Engineer: What is the target, and where does the antibody sit on it?

Analyst: It is PZ12b, a bacterial protein, or possibly one domain of it. The site is a largely helical surface, bordered by strands and a short loop.

Engineer: Here is the target sequence: MKKLTTTKRFLKHYKKRVSDKDDEIFKYVVDKLLKGGKLERKFRDHQLSGDLREFRECHLKNDLLLIYQAFEDEIRLIDIGSHAQLFR

And here are the starting heavy and light variable domains: VH: QVQLVESGGGLVKPGGSLRLSCVSSGFYIIIYDVSWVRQAPGGGLEWVANIDEERDKKYYVDSVKGRFTSSRDNTKNSLFLQLNSLRAEDTGIYYCTRDKISKSNWGQGTLVTVSS VL: DVVLTQSPLSLPVILGQPASISCRSSQSFPGSGGERYMNWFQQRPGQSPRRLIYKISNRSSGVPERFSGSGSGTDFTLEISRVEAEDVGIYYCMQPTHTSITFGQGTKVEIK

Co-folded model of the target and the binder:
């Protein structure tokens, strides 16, 4: 099982942007990523392009996105929020 | 299922030391603040310590400052409390707890007894 | 810093009757940024604390409807509409902060 790391930006934004209802789906997705498993198609997990190609994005729900990096032995949580919050 | 399991309590003489552990499962301790809370025999609940990873700070109740040190190991999903220079008034059950808005989880506690 | 004062500290009750516990805060809720909330906990004999109420009036999952919370400003109340034998224990009000947790002194509820 891979180790989990976070940025301070992720922790700040998680506390602010993720409701208790979203906590269950967040944990489910992180558990899958740590086991190296594939996310179901509904999460739209994909690599970002261009200058952001080192990052991956998945959708916890329609407008709640998780930005992360996946390494052989580590999952790093980078940021979380709506599309507008992350890409404006 | 979320679990918090405390250990490391015991009987110790005044001035002694103990190291408490809190092992969590069902959630990732790096994401959630987890606190130490204690309860004296026949007494109420008292918050003891917290680690704020976002602000890179540790907080303690005044009565334990300089004597207790909290730490965590995110790879073991564990929280620790080093109890030094123990006094009789430190006697009690020590809990670790996660309390987020809709979620509240407590361990079973570990008993610390400081007695001659 | 916040001080929470509970009243009464000992509350003998009669099965089937209502019961009420008060908690007074030294600082007004919700606070300047809306960050202060009142929670209520129950600790049955020999058990770990269990949260009953969060954010003043919301029941936690699995908490019977006979428990309700209310209040504003500095004054908050936990009510049990009809006391049952399983309600024996110590009740605490609690306010979380960014850095710590503050508890009231506790109210011991026991059957007459």
């Amino acid at each position: 099982m891979k180790k989990l790391t976070t940025t301070k930006r992720f922790l700040k934004h998680y506390k602010k942007r993720v409701s208790d209802k979203d906590d269950e789906i967040f944990k489910y997705v992180v558990d899958k990523l740590l086991k190296g498993g594939k996310l179901e198609r509904k999460f739209r997990d994909h690599q970002l392009s261009g200058d952001l190609r080192e990052f991956r994005e998945c959708h916890l729900k329609n407008d709640l996105l998780l930005i992360y990096q996946a390494f052989e032995d580590e999952i790093r949580l980078i940021d979380i929020g709506s599309h507008a919050q992350l890409f404006r | 299922q979320v679990q918090l399991v405390e250990s490391g309590g015991g009987l110790v003489k005044p001035g002694g030391s103990l190291r408490l552990s809190c092992v969590s499962s069902g959630f990732y301790i790096i994401i959630y603040d987890v606190s130490w809370v204690r309860q004296a025999p026949g007494g109420g609940l008292e918050w003891v310590a917290n680690i704020d990873e976002e602000r890179d700070k540790k907080y303690y109740v005044d009565s334990v400052k300089g004597r207790f040190t909290s730490s965590r190991d995110n790879t073991k999903n564990s929280l620790f409390l080093q109890l030094n220079s123990l006094r009789a008034e430190d006697t009690g059950i020590y809990y670790c707890t996660r309390d987020k808005i809709s979620k509240s989880n407590w361990g079973q506690g570990t008993l610390v007894t400081v007695s001659s | 810093d916040v001080v929470l004062t509970q009243s009464p500290l000992s509350l003998p009750v009669i099965l089937g009757q209502p019961a009420s516990i008060s908690c007074r805060s030294s600082q007004s809720f919700p606070g300047s940024g809306g960050e202060r909330y009142m929670n209520w906990f129950q600790q049955r004999p020999g058990q770990s604390p269990r949260r009953l109420i969060y954010k003043i009036s919301n029941r936690s999952s699995g908490v019977p409807e006979r428990f309700s919370g209310s209040g504003s400003g500095t004054d908050f109340t936990l009510e049990i509409s009809r006391v049952e034998a399983e309600d024996v224990g110590i009740y605490y009000c609690m306010q979380p902060t960014h850095t710590s947790i503050t508890f009231g002194q506790g109210t011991k509820v026991e059957i007459k």

Analyst: Numbering runs sequentially along each chain. All the structures and binding effects here are computed predictions, not experimental results. Each round is compared with the baseline, the best design up to that point.

Engineer: What happens with tryptophan in place of heavy Glu54, in CDR-H2?

Analyst: The modelled interface deteriorates sharply. Glu54 rests against target Lys12 and forms a salt bridge with Lys15, whereas the variant cannot be placed reliably. Tryptophan removes the negative charge and adds bulk, and either could be responsible.

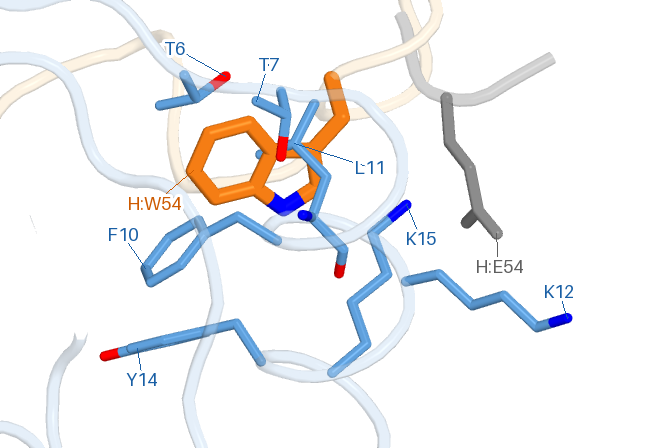
Tryptophan in place of heavy Glu54, overlaid on the earlier pose near target Lys12 and Lys15, with the old side chain gray, the new one orange and target residues blue. In every panel, a dashed line is a polar contact in that particular model; the text follows the consensus of the predictions, so the two can differ.

Engineer: And phenylalanine in place of heavy Tyr32, in CDR-H1?

Analyst: The prediction is essentially unchanged, so the baseline stays. Tyr32 packs against and hydrogen bonds to target Tyr14 and Asp23. Phenylalanine lacks the hydroxyl and keeps only the packing on Tyr14. Meanwhile heavy Lys100 gains a salt bridge to target Asp20, which may compensate.

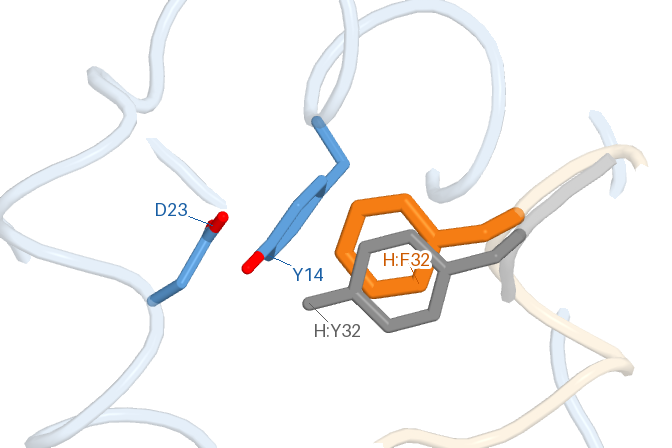
Phenylalanine in place of heavy Tyr32, beside target Tyr14 and Asp23.

Engineer: What about asparagine in place of heavy Glu54?

Analyst: That brings a large predicted loss, with no dependable pose. Asparagine is small and polar but cannot form the salt bridge to target Lys15. Since both a bulky and a compact neutral residue fare badly, charge probably matters here, perhaps along with reach.

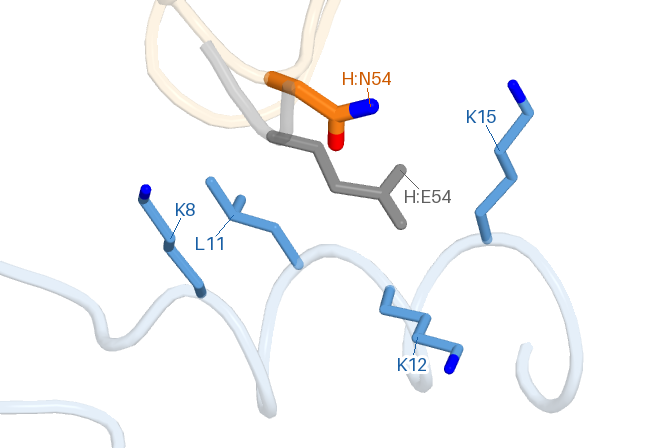
Asparagine in place of heavy Glu54, near target Lys8, Leu11, Lys12 and Lys15.

Engineer: How does arginine in place of heavy Asp52 fare?

Analyst: The modelled interface deteriorates badly. Asp52, in CDR-H2, only grazes target Lys15, and the arginine variant has no reliable placement. A long, positive side chain beside that lysine plausibly causes repulsion or crowding.

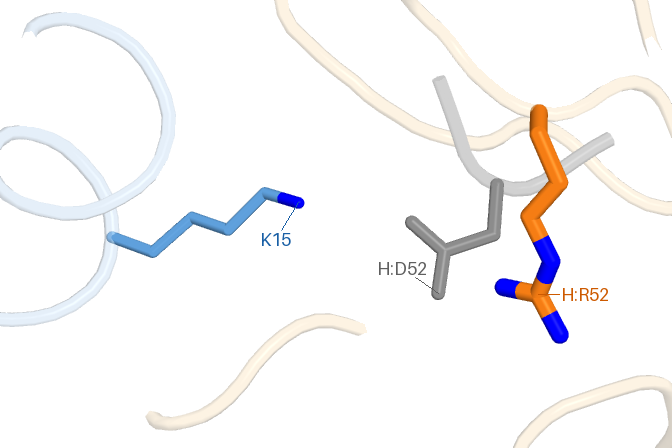
Arginine in place of heavy Asp52, near target Lys15.

Engineer: Suppose we put tyrosine in place of heavy Gly26.

Analyst: A loss is predicted. Gly26 sits in CDR-H1, just brushing target Lys27, and with tyrosine the pose becomes uncertain. Glycine allows backbone shapes that other residues resist, so the substitution may disturb the loop.

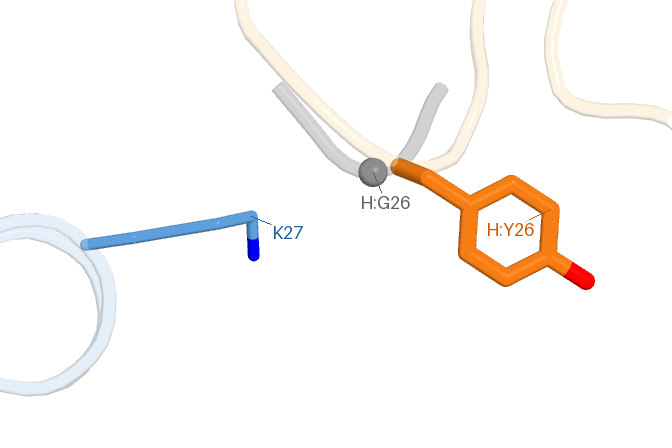
Tyrosine in place of heavy Gly26, overlaid on the earlier pose near target Lys27.

Engineer: And tyrosine in place of heavy Ile30, in the same loop?

Analyst: The predicted loss is large. Ile30 lies against the target strand formed by Leu4, Thr5 and Thr6, while the variant finds no trustworthy pose. A compact, branched hydrophobic side chain seems to fit that surface better than a long aromatic one.

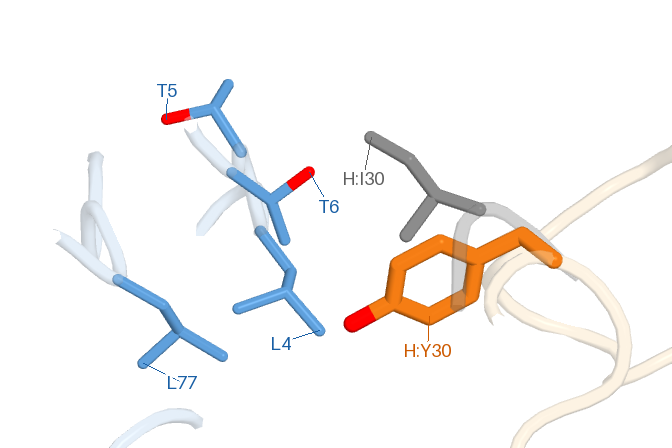
Tyrosine in place of heavy Ile30, near target Leu4, Thr5, Thr6 and Leu77.

Engineer: What does aspartate in place of heavy Glu53 do?

Analyst: The modelled interface deteriorates severely. Glu53, in CDR-H2, makes only glancing contact with target Lys8 and Leu11, yet shortening it by a carbon leaves the pose unresolved. The charge is preserved, and such faint contacts do not explain the size of the effect.

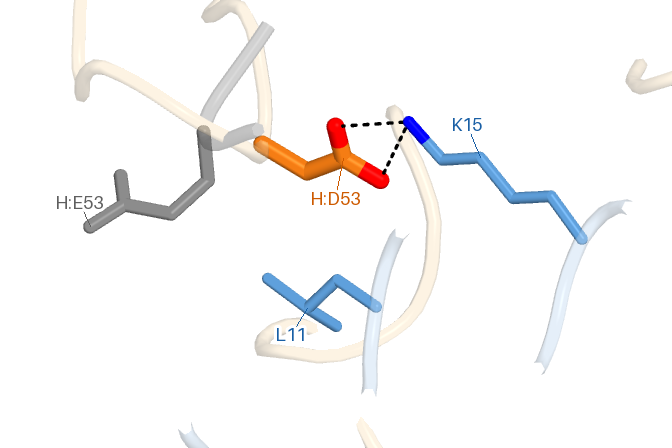
Aspartate in place of heavy Glu53, near target Leu11 and Lys15.

Engineer: What about arginine in place of heavy Lys100, in CDR-H3?

Analyst: The modelled interface improves greatly, and this becomes the baseline. Lysine only skims target Tyr14, Val18 and Asp20. Arginine packs against Tyr14 and Asp20, hydrogen bonds to the Val18 backbone, and forms salt bridges with Asp20 and Asp23. Heavy Lys103 also gains a backbone hydrogen bond with Asp20. Both residues are positive, so the advantage probably comes from arginine's broad, flat guanidinium group, which can engage several partners at once.

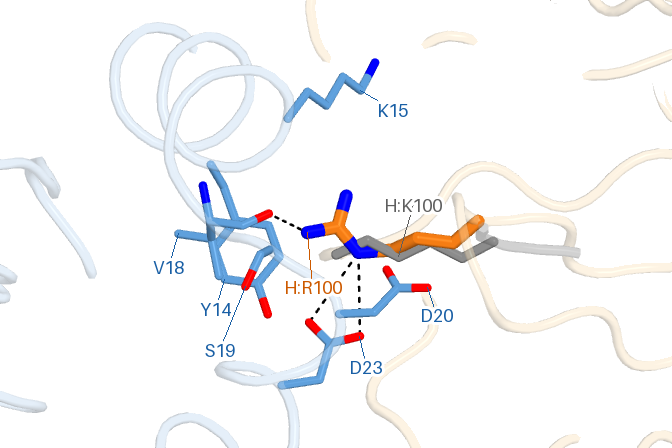
Arginine in place of heavy Lys100, among target Tyr14, Val18, Asp20 and Asp23.

Engineer: And arginine in place of heavy Tyr28, in CDR-H1?

Analyst: It gives a large predicted loss. Tyr28 nestles against target Leu4, Val30 and Leu34 and hydrogen bonds to Asp31. The variant has no convincing pose. Arginine could in principle pair with Asp31, but it is probably a poor match for the hydrophobic patch that the ring covers.

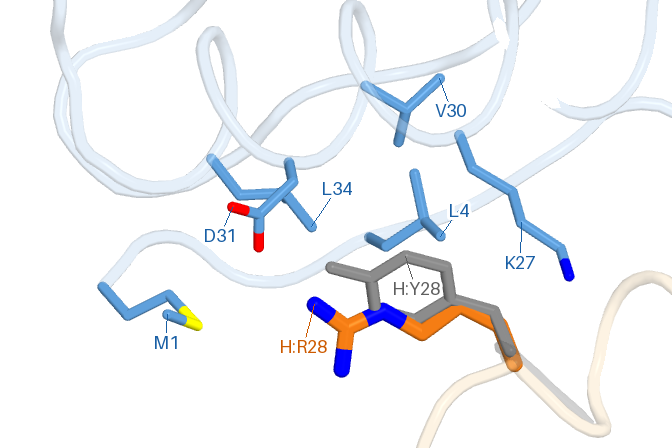
Arginine in place of heavy Tyr28, near target Leu4, Val30, Asp31 and Leu34.

Engineer: How about lysine in place of heavy Tyr32?

Analyst: The modelled interface deteriorates steeply. Tyrosine's packing and hydrogen bonds with target Tyr14 and Asp23 give way to an uncertain pose. Since phenylalanine is tolerated, the likely trouble is the missing ring, or an added positive charge near heavy Arg100.

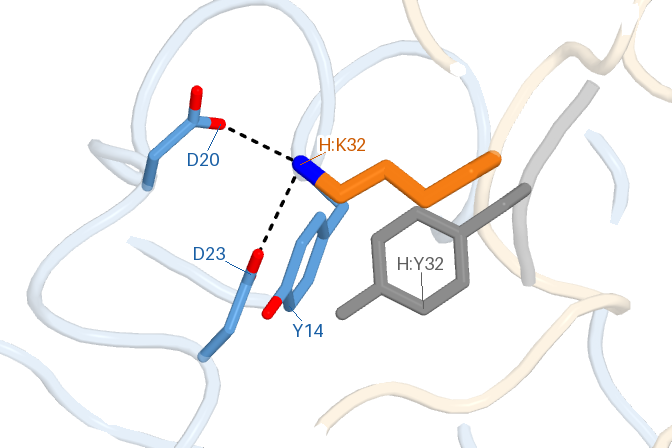
Lysine in place of heavy Tyr32, near target Tyr14, Asp20 and Asp23.

Engineer: And histidine in place of heavy Tyr32?

Analyst: The prediction holds about level, and tyrosine stays. Histidine gives up the hydrogen bonds and the contact with target Asp23 but still leans on Tyr14. That suggests a ring against Tyr14 is the main requirement.

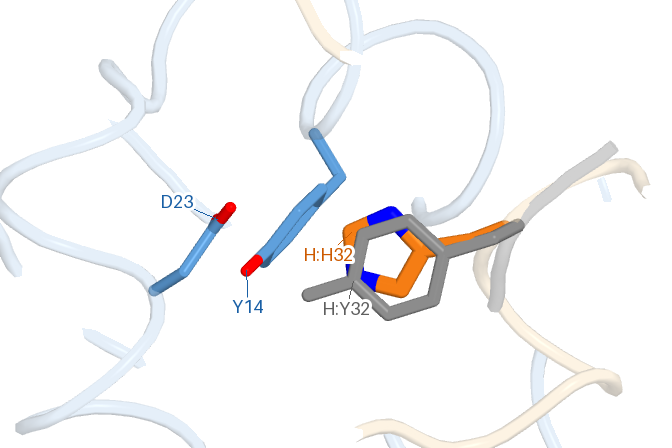
Histidine in place of heavy Tyr32, beside target Tyr14 and Asp23.

Engineer: What comes of glutamate in place of heavy Asp56, in CDR-H2?

Analyst: The result is a predicted loss. Asp56 forms a salt bridge with target Lys8, and glutamate keeps it while adding packing against the same lysine. The contacts do not account for the decline, though a longer, more flexible side chain may cost more to hold still.

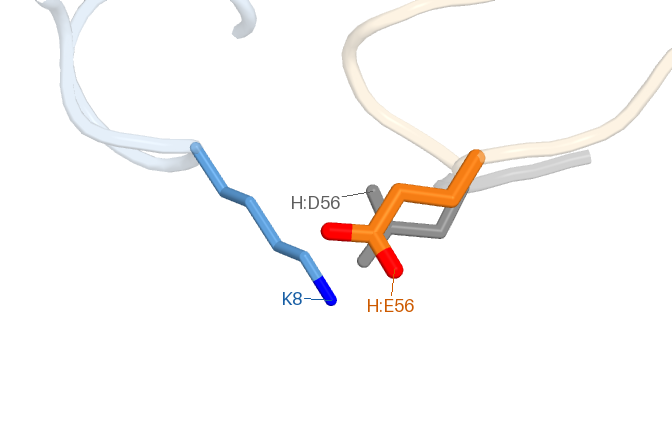
Glutamate in place of heavy Asp56, beside target Lys8.

Engineer: What about aspartate in place of light Gly33, in CDR-L1?

Analyst: The modelled interface improves, and the substitution joins heavy Arg100 in the baseline. Neither glycine nor aspartate touches the target consistently, but contacts shift in CDR-H3. Heavy Arg100 gains packing on target Asp23, and heavy Ile101 on Ser19. Meanwhile target Asp20 loses its salt bridge to Arg100 and a backbone hydrogen bond with heavy Lys103. The benefit is presumably indirect, and this mixed exchange does not establish its cause.

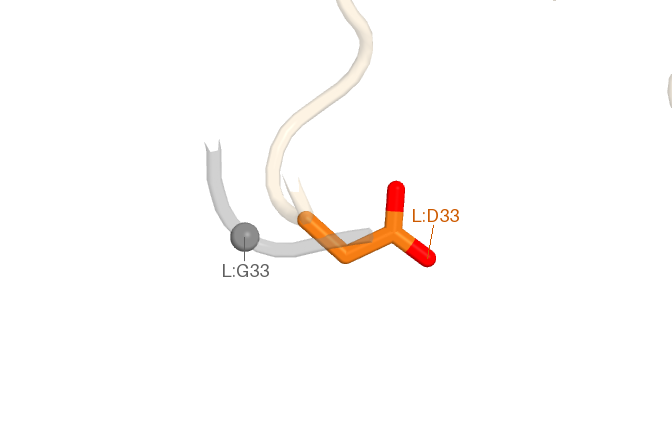
Aspartate in place of light Gly33, with no target residue close enough to be drawn.

Engineer: On this baseline, what does phenylalanine in place of heavy Tyr32 do?

Analyst: Again there is no appreciable predicted change, so tyrosine remains. The ring packs against both target Tyr14 and Asp23 without the hydrogen bonds, and heavy Ile101 loses its packing on target Ser19. The hydroxyl looks dispensable in this setting too.

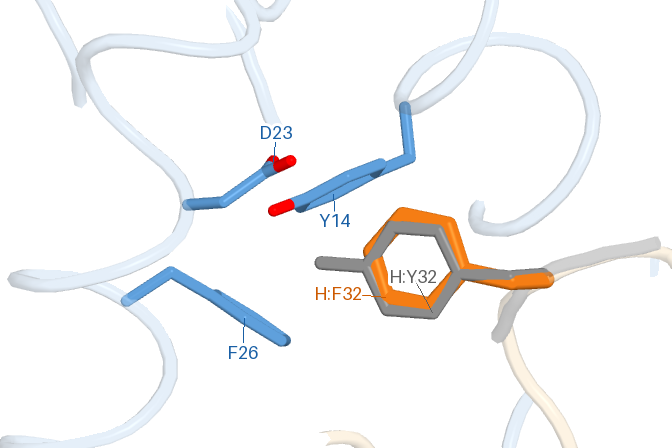
Phenylalanine in place of heavy Tyr32, near target Tyr14, Asp23 and Phe26.

Engineer: And proline in place of light Ser100, in CDR-L3?

Analyst: The modelled interface deteriorates. Neither residue makes lasting contact with the target, so the contacts offer no explanation. Proline restricts the backbone and might alter how this loop supports its neighbours.

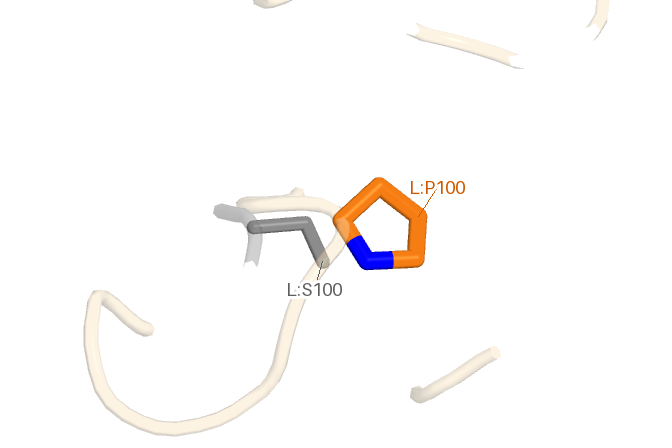
Proline in place of light Ser100, with no target residue close enough to be drawn.

Engineer: How does glutamine in place of heavy Lys103, in CDR-H3, turn out?

Analyst: A large loss is predicted. Lys103 packs against target Asp20 and hydrogen bonds to its backbone, while glutamine makes no stable contact. Heavy Arg100 and Ile101 also lose their packing on Asp20, and heavy Tyr32 on Asp23. The long, positive lysine seems to help hold this region against the target's acidic patch.

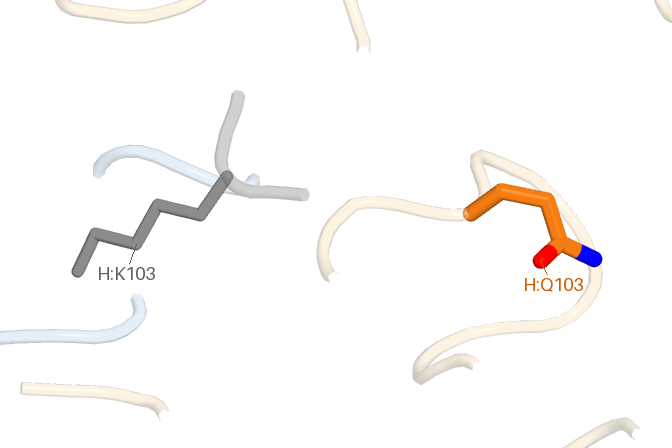
Glutamine in place of heavy Lys103, with the old binder overlaid on the new pose and no target residue close enough to be drawn.

Engineer: What about proline in place of heavy Glu53?

Analyst: The modelled interface deteriorates greatly. In this baseline Glu53 packs against target Leu11, which proline scarcely reaches. Heavy Ile31 picks up contact with Leu11, but heavy Tyr32 loses packing on target Asp23, and heavy Arg100 on Asp20 and Asp23. Proline and aspartate are both shorter than glutamate, so reach may matter, although proline could also distort the loop.

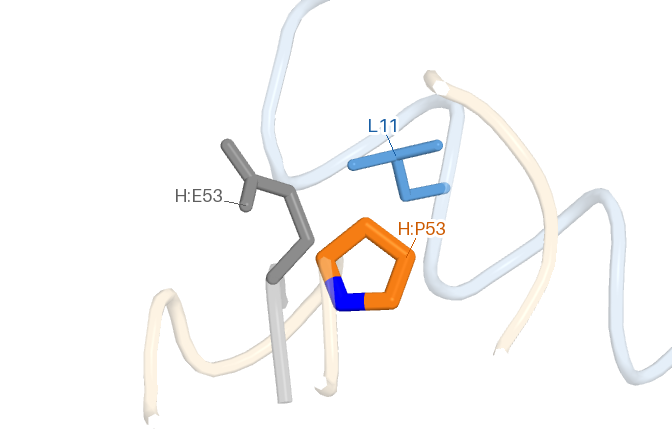
Proline in place of heavy Glu53, beside target Leu11.

Engineer: Which design comes out best overall?

Analyst: The one with arginine in place of heavy Lys100 and aspartate in place of light Gly33. It shows a large predicted gain over the start, and its interface is modelled with confidence. Its sequences are: VH: QVQLVESGGGLVKPGGSLRLSCVSSGFYIIIYDVSWVRQAPGGGLEWVANIDEERDKKYYVDSVKGRFTSSRDNTKNSLFLQLNSLRAEDTGIYYCTRDRISKSNWGQGTLVTVSS VL: DVVLTQSPLSLPVILGQPASISCRSSQSFPGSDGERYMNWFQQRPGQSPRRLIYKISNRSSGVPERFSGSGSGTDFTLEISRVEAEDVGIYYCMQPTHTSITFGQGTKVEIK

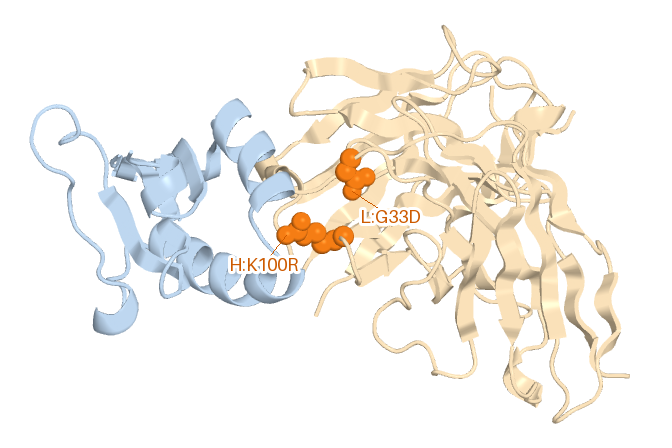
The whole final complex, with the target pale blue, the binder pale orange and the side chains that differ from the start as orange spheres.

Engineer: So what does this target want from a binder?

Analyst: The predictions favor an interface carried by the heavy chain. In CDR-H1, they favor Tyr28 over the target's hydrophobic patch at Leu4, Val30 and Leu34, compact Ile30 against the strand, and a ring at position 32 against target Tyr14. Heavy Ile31 adds packing on target Phe10, Tyr14 and Phe26, though it is never varied.

Near the target's lysines, they favor acidic residues of particular lengths: heavy Asp52, Glu53, Glu54 and Asp56. In the final model, heavy Glu53 packs on target Leu11 and Glu54 on Lys12, while heavy Asp33 supplies the salt bridge to Lys15. Around target Asp20 and Asp23, they favor positive heavy Arg100 and Lys103, with Ile101 and Ser102 also gripping Asp20. Light Asp33 appears to help from a distance.

The predictions count against removing or reversing CDR-H2's negative charges, neutralizing heavy Lys103, trading the CDR-H1 tyrosines for basic residues, adding bulk at heavy 26 or 30, and placing proline at heavy 53 or light 100.